# Minibinder mutants against the Gnk2-homologous domain of receptor-like kinase 39

Target sequence: PSVRYQSPNSIEPSKNMTLFEQEWNAMANRTVESATEAETSSVLKYYSAEKAEFTEFPNVYMLMQCTPDITSQDCKTCLGECVTLFKEQVWGRQGGEVYRPSCFFRWDLYAF

Starting binder sequence: PFEELQEVRWRLLAKVNRTRALSAARELKEELERFKRTYRFSPEDEKILDRLIRLAEAEVEGLERRQ

Predicted structure:
């Protein structure tokens, strides 16, 4: 697993990074829960695309996906690890993508 | 073949989930089948690919019944 793309731009120094991280973490948690909600009618599942307005950022976008062949709990674990990898490796960048064999995470300040 | 397969797979899975369109599900199935014909995979990766193809086919069949 690895961060495959990261924005060349960093969050402006004037921004409240404590508030940004709080809002970002909350959004990431909501997106994981949305992607892993149980579905009974489709075999291609585990998808969430979210848009949010943060206090200092008018648009934040997140996308989370898992392959449909794993359990809901495994999907949550996989996506949580994607979030952790981004935060450990490139926190402060304005977006990025993390690819794993069973899941994918992307976020950006722009629609994608 | 992993980088190309990953990018195509995630893009097409997102398209199917976003649209639930029969054409998107067929495209996903066809691209996965093309990857299987084009590249050699370890036995483990081939099982994963086969499983994804069967799931894509089931989605196609489900969408066809709903039309």
């Amino acid at each position: 697993p690895s961060v495959r793309y990261q924005s060349p731009n960093s969050i402006e120094p004037s921004k409240n990074m404590t508030l940004f991280e709080q809002e970002w973490n909350a959004m990431a948690n909501r997106t994981v829960e949305s992607a892993t909600e149980a579905e009974t009618s489709s075999v291609l599942k585990y998808y969430s695309a979210e848009k949010a307005e943060f206090t200092e950022f008018p648009n934040v976008y997140m996308l989370m996906q898992c392959t449909p062949d794993i359990t809901s709990q495994d999907c949550k674990t996989c996506l949580g690890e994607c979030v952790t990898l981004f935060k450990e490796q490139v926190w402060g960048r304005q977006g990025g993508e993390v690819y794993r064999p069973s899941c994918f995470f992307r976020w950006d300040l722009y629609a994608f | 073949p992993f980088e190309e397969l990953q990018e195509v797979r995630w893009r097409l899975l997102a398209k199917v989930n976003r649209t639930r369109a029969l054409s998107a599900a067929r495209e996903l199935k066809e691209e996965l089948e093309r990857f299987k014909r084009t590249y050699r995979f370890s036995p483990e990766d081939e099982k994963i690919l086969d499983r994804l193809i069967r799931l894509a086919e089931a989605e196609v069949e489900g969408l066809e019944r709903r039309q």

The target was the Gnk2-homologous domain of putative cysteine-rich receptor-like protein kinase 39 from Arabidopsis thaliana, and the site spanned several of its strands and loops. From helix 1 of the 67-residue minibinder, Trp10 lay against target Gln65, Cys66, Thr67, Tyr99, Ser102, Cys103 and Phe104. Helix 3 met the target loops carrying Val43, Leu44, Pro68 and Asp69.

All structures and changes in binding described here were predicted by computation, and none was measured. Each mutant was built from and compared with the working design, meaning the best design up to that point. Residues belong to the binder unless marked as the target's.

## Leu52Tyr

The Leu52Tyr mutant's predicted engagement with the target intensified greatly. In helix 3, leucine had rested on target Pro68, whereas tyrosine lay against target Pro101 and hydrogen-bonded to its backbone. Ala14 and Asn17 gained hydrogen bonds to target Gln65, while Arg9 and Arg20 lost theirs to the target. An aromatic ring with a polar tip plausibly suited both the proline ring and its backbone. This mutant became the working design.

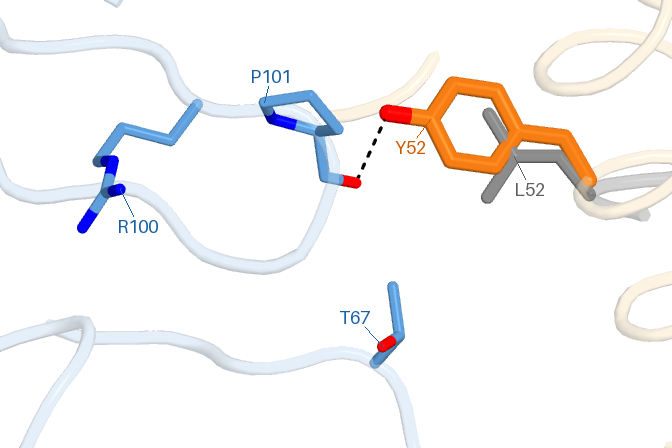
Leu52Tyr (old side chain gray, new orange) with target Thr67, Arg100 and Pro101 (blue), the old binder laid onto the new pose. In every panel, a dashed line is a polar contact in that particular model; the discussion ignores those that don't recur across predictions.

## Arg66Tyr

After Arg66Tyr, modelled binding was sharply reduced. Arg66, near the end of helix 3, had only grazed target Ser41 and Leu44, yet the mutant could not be placed reliably on the target. Those faint contacts did not explain so large a loss.

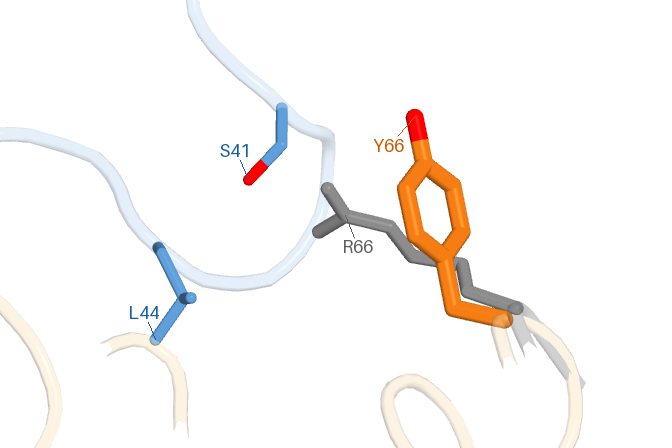
Arg66Tyr beside target Ser41 and Leu44.

## Glu7Val, Trp10Tyr and Arg20Phe

Built into the working design, Glu7Val, Trp10Tyr and Arg20Phe loosened predicted binding. Val7 still touched target Tyr99, and Phe20, in a loop, still touched target Leu44. Tyr10 hydrogen-bonded to the target backbone at Arg100, Pro101 and Cys103, but lacked tryptophan's packing against target Cys66, Thr67 and Ser102. Burying a hydroxyl may have cost more than those bonds returned, though no mutation was isolated.

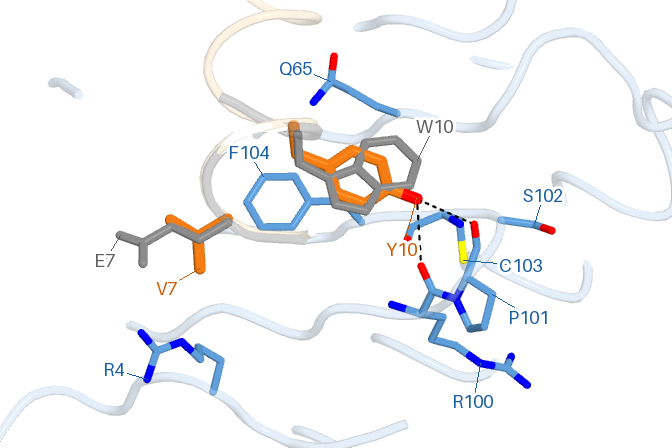
Trp10Tyr and Glu7Val with target Arg4, Gln65 and Arg100 through Phe104.

## Tyr52Val, Leu63Glu and Arg66Met

With Tyr52Val, Leu63Glu and Arg66Met in place, the binder was predicted to fall far short of the working design. None of the new helix 3 side chains kept a stable contact, although Asn17 picked up target Leu44. Losing tyrosine's hold on target Pro101 was a likely cause, but the other two mutations could have contributed.

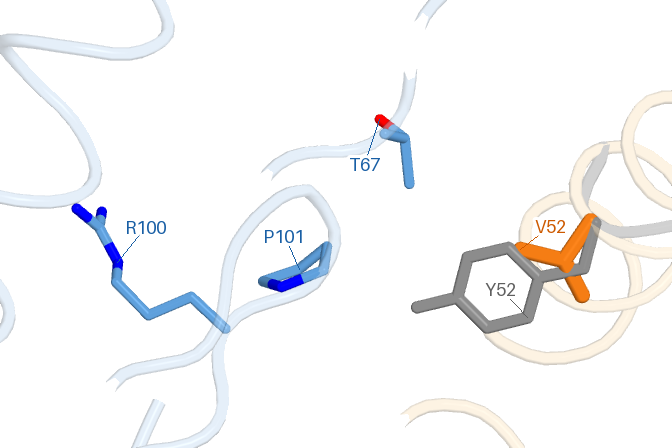
Tyr52Val with target Thr67, Arg100 and Pro101.

## Gln6Glu, Glu7Arg and Asn17Met

Given Gln6Glu, Glu7Arg and Asn17Met, all in helix 1, computed binding dropped steeply. Glu6 and Arg7 both met target Tyr99, and Arg7 formed a salt bridge with target Glu97. Met17 spread over target Leu44, Tyr46 and Tyr47 but gave up asparagine's hydrogen bond to target Gln65. Ala14, Ile48 and Arg51 also lost contacts, suggesting that local gains came at the expense of the wider fit.

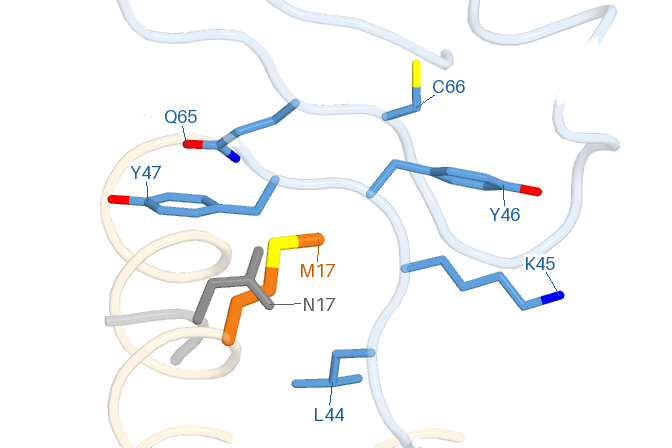
Asn17Met with target Leu44 through Tyr47, Gln65 and Cys66.

## Tyr52Trp

Tyr52Trp was flagged in the predictions as probably looser than the working design. Tryptophan kept both the packing and the backbone hydrogen bond at target Pro101, but Glu7 lost touch with target Tyr99. The larger ring may have made the same contacts with a less comfortable fit, and Tyr52 stayed.

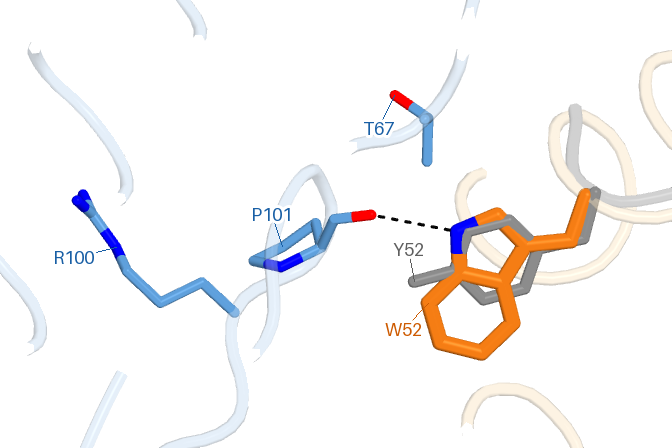
Tyr52Trp with target Thr67, Arg100 and Pro101.

## Gly62Glu

The Gly62Glu mutant's engagement with the target was predicted to strengthen. Glycine in helix 3 had scarcely reached target Val43, whereas glutamate leaned on target Leu44, as did the neighboring Leu63. Asn17 lost its bond to target Gln65, and Arg18 its packing against target Tyr47. Glutamate's methylene groups can cover a hydrophobic residue, and replacing glycine may also have steadied the helix. The mutation was carried forward.

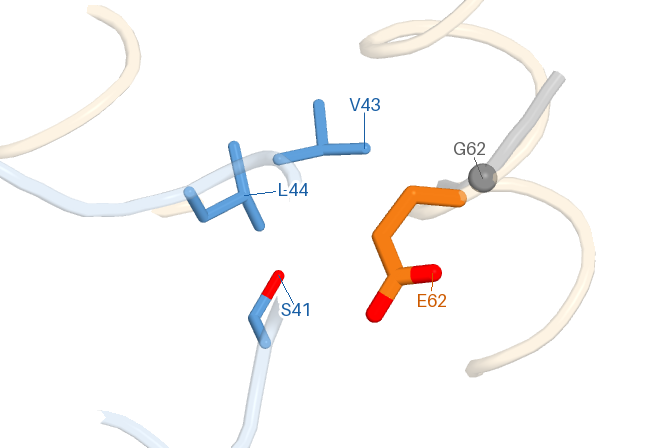
Gly62Glu beside target Ser41, Val43 and Leu44.

## Glu7Arg

Predicted binding after Glu7Arg was essentially unchanged. Either side chain rested against target Tyr99, although the mutant lost the backbone hydrogen bond between Glu3 and target Arg4. The contact at position 7 seemed to depend more on the aliphatic stem than on the charge. The working design kept Glu7 at this step.

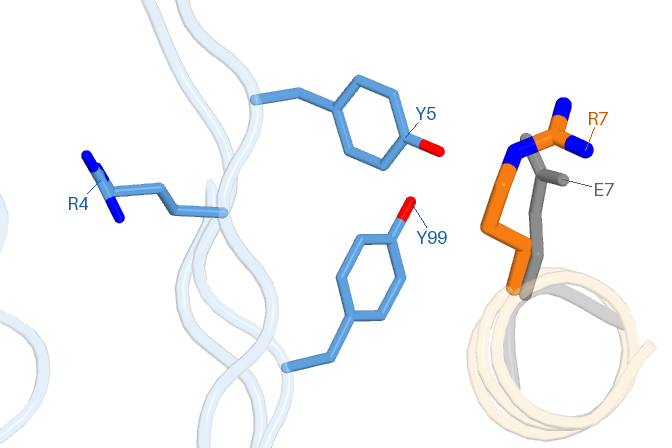
Glu7Arg with target Arg4, Tyr5 and Tyr99.

## Glu3Trp

Introduced into the working design, Glu3Trp greatly loosened modelled binding. Glu3, near the start of helix 1, had made a backbone hydrogen bond with target Arg4, while tryptophan merely brushed target Thr67. The binder shifted, separating Leu55 from target Pro68 and Glu62 from target Leu44. The bulky ring apparently did not suit the original pose.

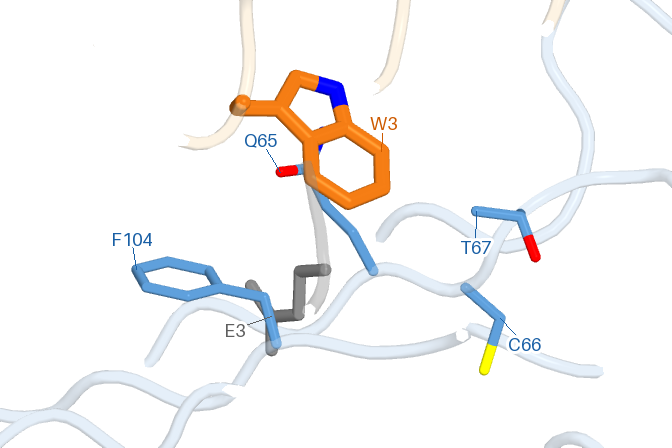
Glu3Trp with target Gln65, Cys66, Thr67 and Phe104, the old binder laid onto the new pose.

## Tyr52Met

With Tyr52Met in place, the binder was expected to underperform the working design by a wide margin. Methionine made no lasting contact where tyrosine had held target Pro101. Nearby, Arg51 lost its hydrogen bonds to target Thr67 and Ser102, and Leu55 came away from target Thr67. A flexible hydrophobic chain seemed a poor substitute for a ring bearing a hydrogen-bond donor.

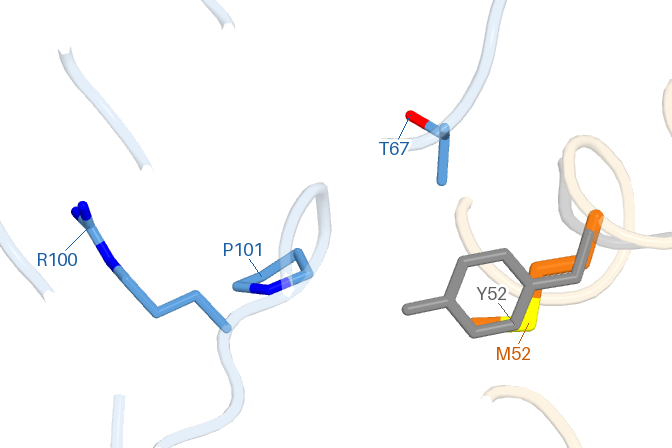
Tyr52Met with target Thr67, Arg100 and Pro101.

## Glu7Ala, Trp10Thr and Arg51Val

Given Glu7Ala, Trp10Thr and Arg51Val, predicted binding fell sharply. No dependable pose emerged, so the new contacts were unknown. The shorter side chains removed both Trp10's broad packing surface and the charge that had paired Arg51 with target Asp69. Either loss could have mattered, but their shares could not be separated.

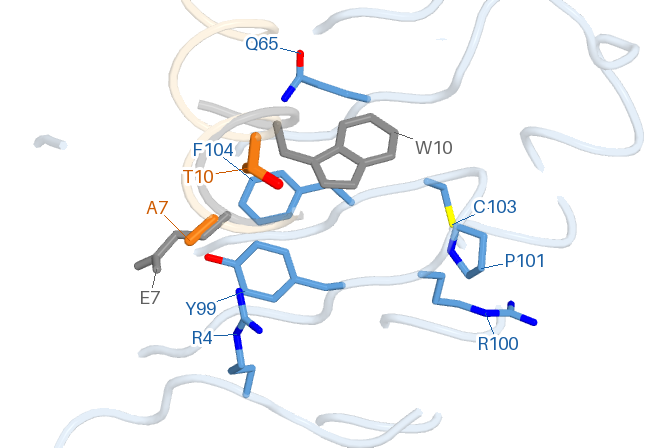
Trp10Thr and Glu7Ala, laid onto the earlier design's pose, with target residues including Arg4, Gln65, Tyr99 and Phe104.

## Glu7Arg, Arg9Phe and Glu59Ala

The predictions marked Glu7Arg, Arg9Phe and Glu59Ala together as probably tighter than the working design. Arg7 kept the contact with target Tyr99, and Phe9 settled against target Thr67, which Arg9 had only skimmed. In helix 3, Ala59 largely withdrew from target Val43 and Leu44. Gln6 gained contacts with target Arg4 and Tyr99, and Asn17 bonded to the backbone of target Lys45.

Since Glu7Arg alone had been neutral, the benefit may have come from phenylalanine's packing, from removing a charge beside hydrophobic residues, or from the combination. All three mutations were carried forward.

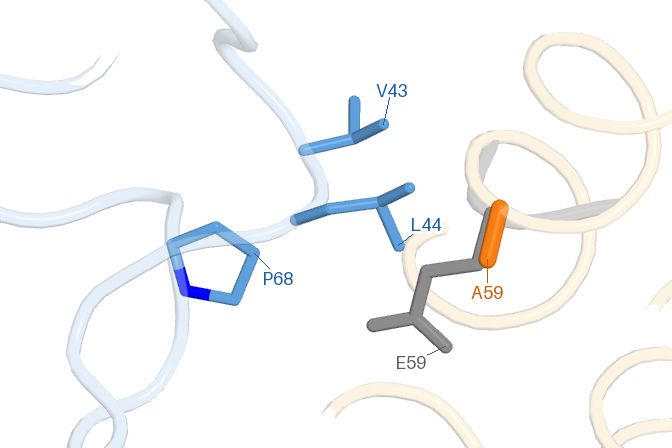
Glu59Ala with target Val43, Leu44 and Pro68.

## Arg7Lys, Leu13Pro and Arg66Ala

In the mutant carrying Arg7Lys, Leu13Pro and Arg66Ala, computed engagement faded markedly. None of the new residues held a steady contact, the binder moved, and Trp10 and Ala14 lost their backbone hydrogen bonds with target Gln65. Proline lacks the amide hydrogen a helix needs and may have distorted helix 1, though removing Arg66 could also have hurt.

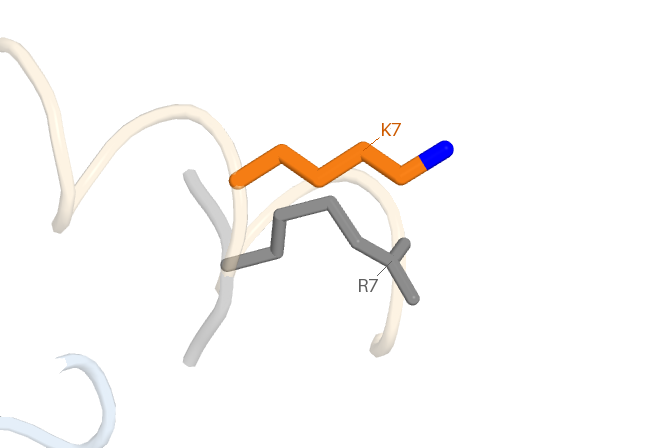
Arg7Lys, with the old binder laid onto the new pose.

## Arg18Tyr

After Arg18Tyr, modelled binding was about the same. Both side chains sat in helix 1 at the fringe of target Tyr47, so the ring presumably had little to stack against. The mutation was not kept.

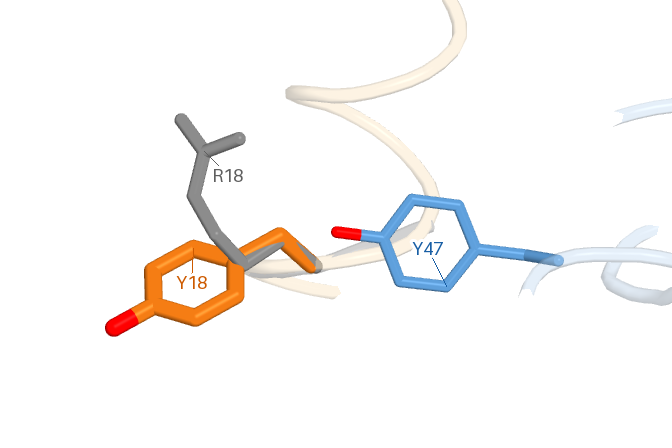
Arg18Tyr beside target Tyr47.

## Glu3Asp

Placed in the working design, Glu3Asp preserved predicted binding. Aspartate formed a salt bridge with target Arg4, where glutamate had simply packed, while Gln6 lost contact with target Tyr99. Salt bridges open to water often yield little net gain, which may have applied here. Glu3 was retained.

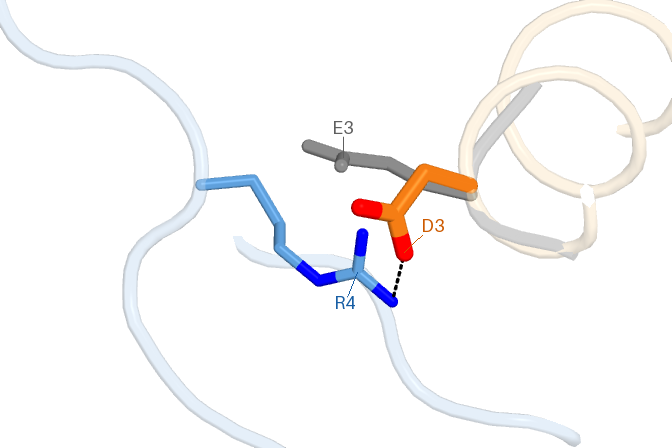
Glu3Asp beside target Arg4.

## Trp10Phe

With Trp10Phe in place, the binder was predicted to match the working design. Phenylalanine kept the packing against target Gln65, Thr67, Tyr99, Cys103 and Phe104, and Ala14 gained contact with target Tyr47. Tryptophan's contacts with target Cys66 and Ser102 disappeared, as did its bond to the backbone of target Arg100. A hydrophobic aromatic ring therefore seemed to matter more than that bond. Trp10 stayed.

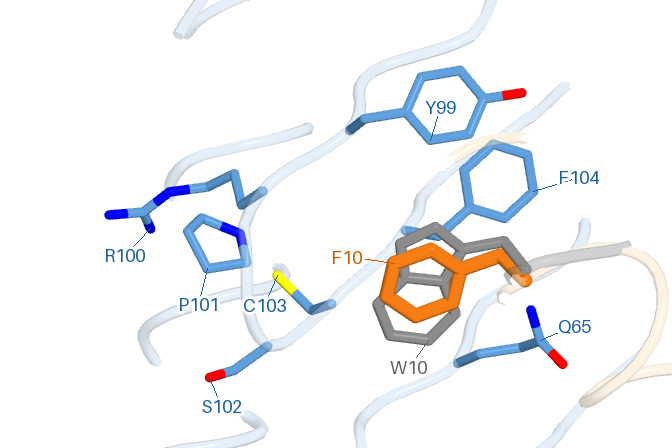
Trp10Phe with target Gln65 and Tyr99 through Phe104.

## Glu3Pro, Asn17Leu and Tyr52Trp

Given Glu3Pro, Asn17Leu and Tyr52Trp, computed binding stayed level. Pro3 let go of target Arg4, Leu17 traded a hydrogen bond for packing across target Leu44, Lys45 and Tyr47, and Trp52 held target Pro101. Trp10 and Ala14 lost their backbone bonds with target Gln65. Tyr52Trp alone had been unfavorable in an earlier design, so the accompanying mutations or the changed background may have compensated. None was adopted.

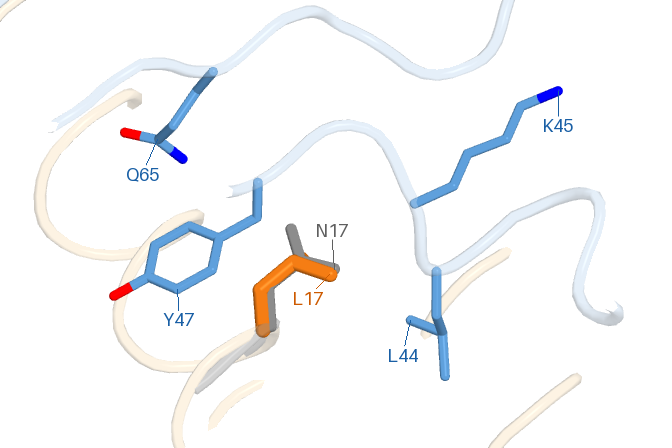
Asn17Leu with target Leu44, Lys45, Tyr47 and Gln65.

## Arg20Trp, Arg51Glu and Leu63Ile

The combination of Arg20Trp, Arg51Glu and Leu63Ile was modelled as probably looser than the working design. Trp20 covered target Ser41 as well as Leu44, and Ile63 maintained leucine's contact with target Leu44. Glu51, however, lost arginine's hydrogen bonds to target Thr67 and Ser102 and its salt bridge with target Asp69. Placing an acid near that aspartate was the likeliest cause, although it was not tested alone.

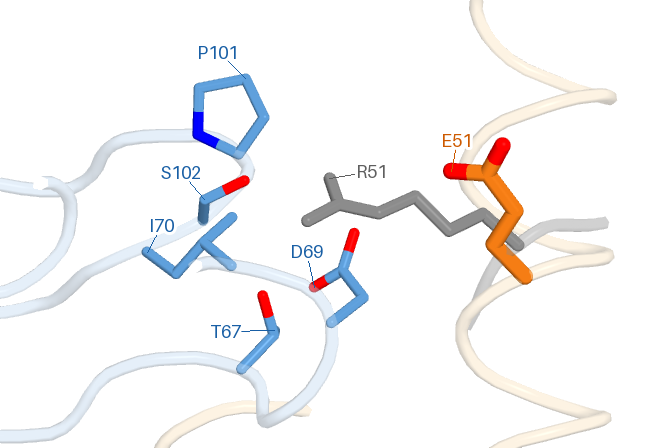
Arg51Glu with target Thr67, Asp69, Ile70, Pro101 and Ser102.

## Gln6Glu

The Gln6Glu mutant's predicted engagement remained steady. Glutamate lay against target Arg4 and Tyr99 as glutamine had, with a salt bridge replacing the hydrogen bond to target Arg4. The two polar interactions appeared roughly equivalent, and Gln6 was retained.

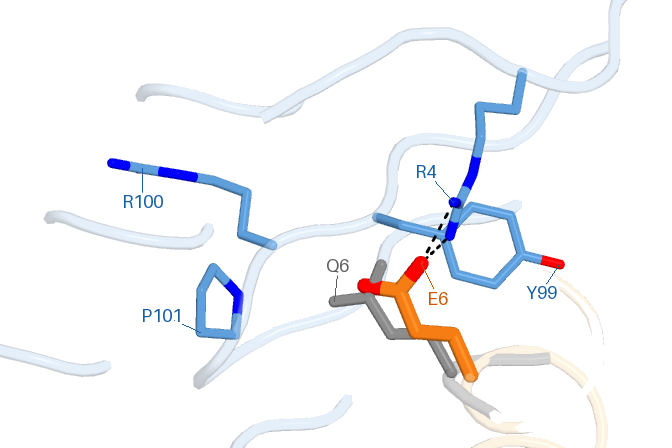
Gln6Glu with target Arg4, Tyr99, Arg100 and Pro101.

## The final design

The best design overall carried Glu7Arg, Arg9Phe, Leu52Tyr, Glu59Ala and Gly62Glu. It was predicted to bind far better than the starting binder, and its interface was modelled with confidence.

Final binder sequence: PFEELQRVFWRLLAKVNRTRALSAARELKEELERFKRTYRFSPEDEKILDRYIRLAEAAVEELERRQ

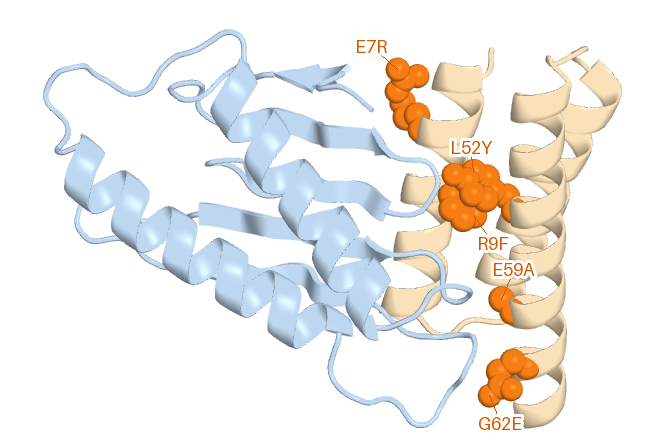
The whole final complex, with the target pale blue, the binder pale orange and side chains that differ from the start as orange spheres.

## What the predictions favored at this site

The predictions favored two aromatic anchors. Position 10 called for a hydrophobic ring against the target surface around Gln65, Tyr99 and Phe104, with tryptophan and phenylalanine serving about equally. Position 52 did best with tyrosine, which both covered target Pro101 and bonded to its backbone. Leucine and methionine were far poorer there, and tryptophan was poorer as a single mutation.

Around these anchors, the favored design had Arg51 facing target Asp69, Leu55 across target Thr67 to Asp69, and Arg20, Glu62 and Leu63 gathered on target Leu44. Glutamate was preferred to glycine at position 62, while Phe9 and Ala59 were supported only as part of a group with Arg7. Positions 6, 7 and 18 tolerated the single mutations tried, and extra salt bridges to target Arg4 brought no predicted gain.

The predictions argued against tryptophan at position 3 and tyrosine at position 66, and every mutant lacking Arg66 fared much worse despite that residue's faint contacts. On the weaker evidence of combined mutations, they also disfavored proline in the middle of helix 1, a small side chain at position 10 and an acid at position 51.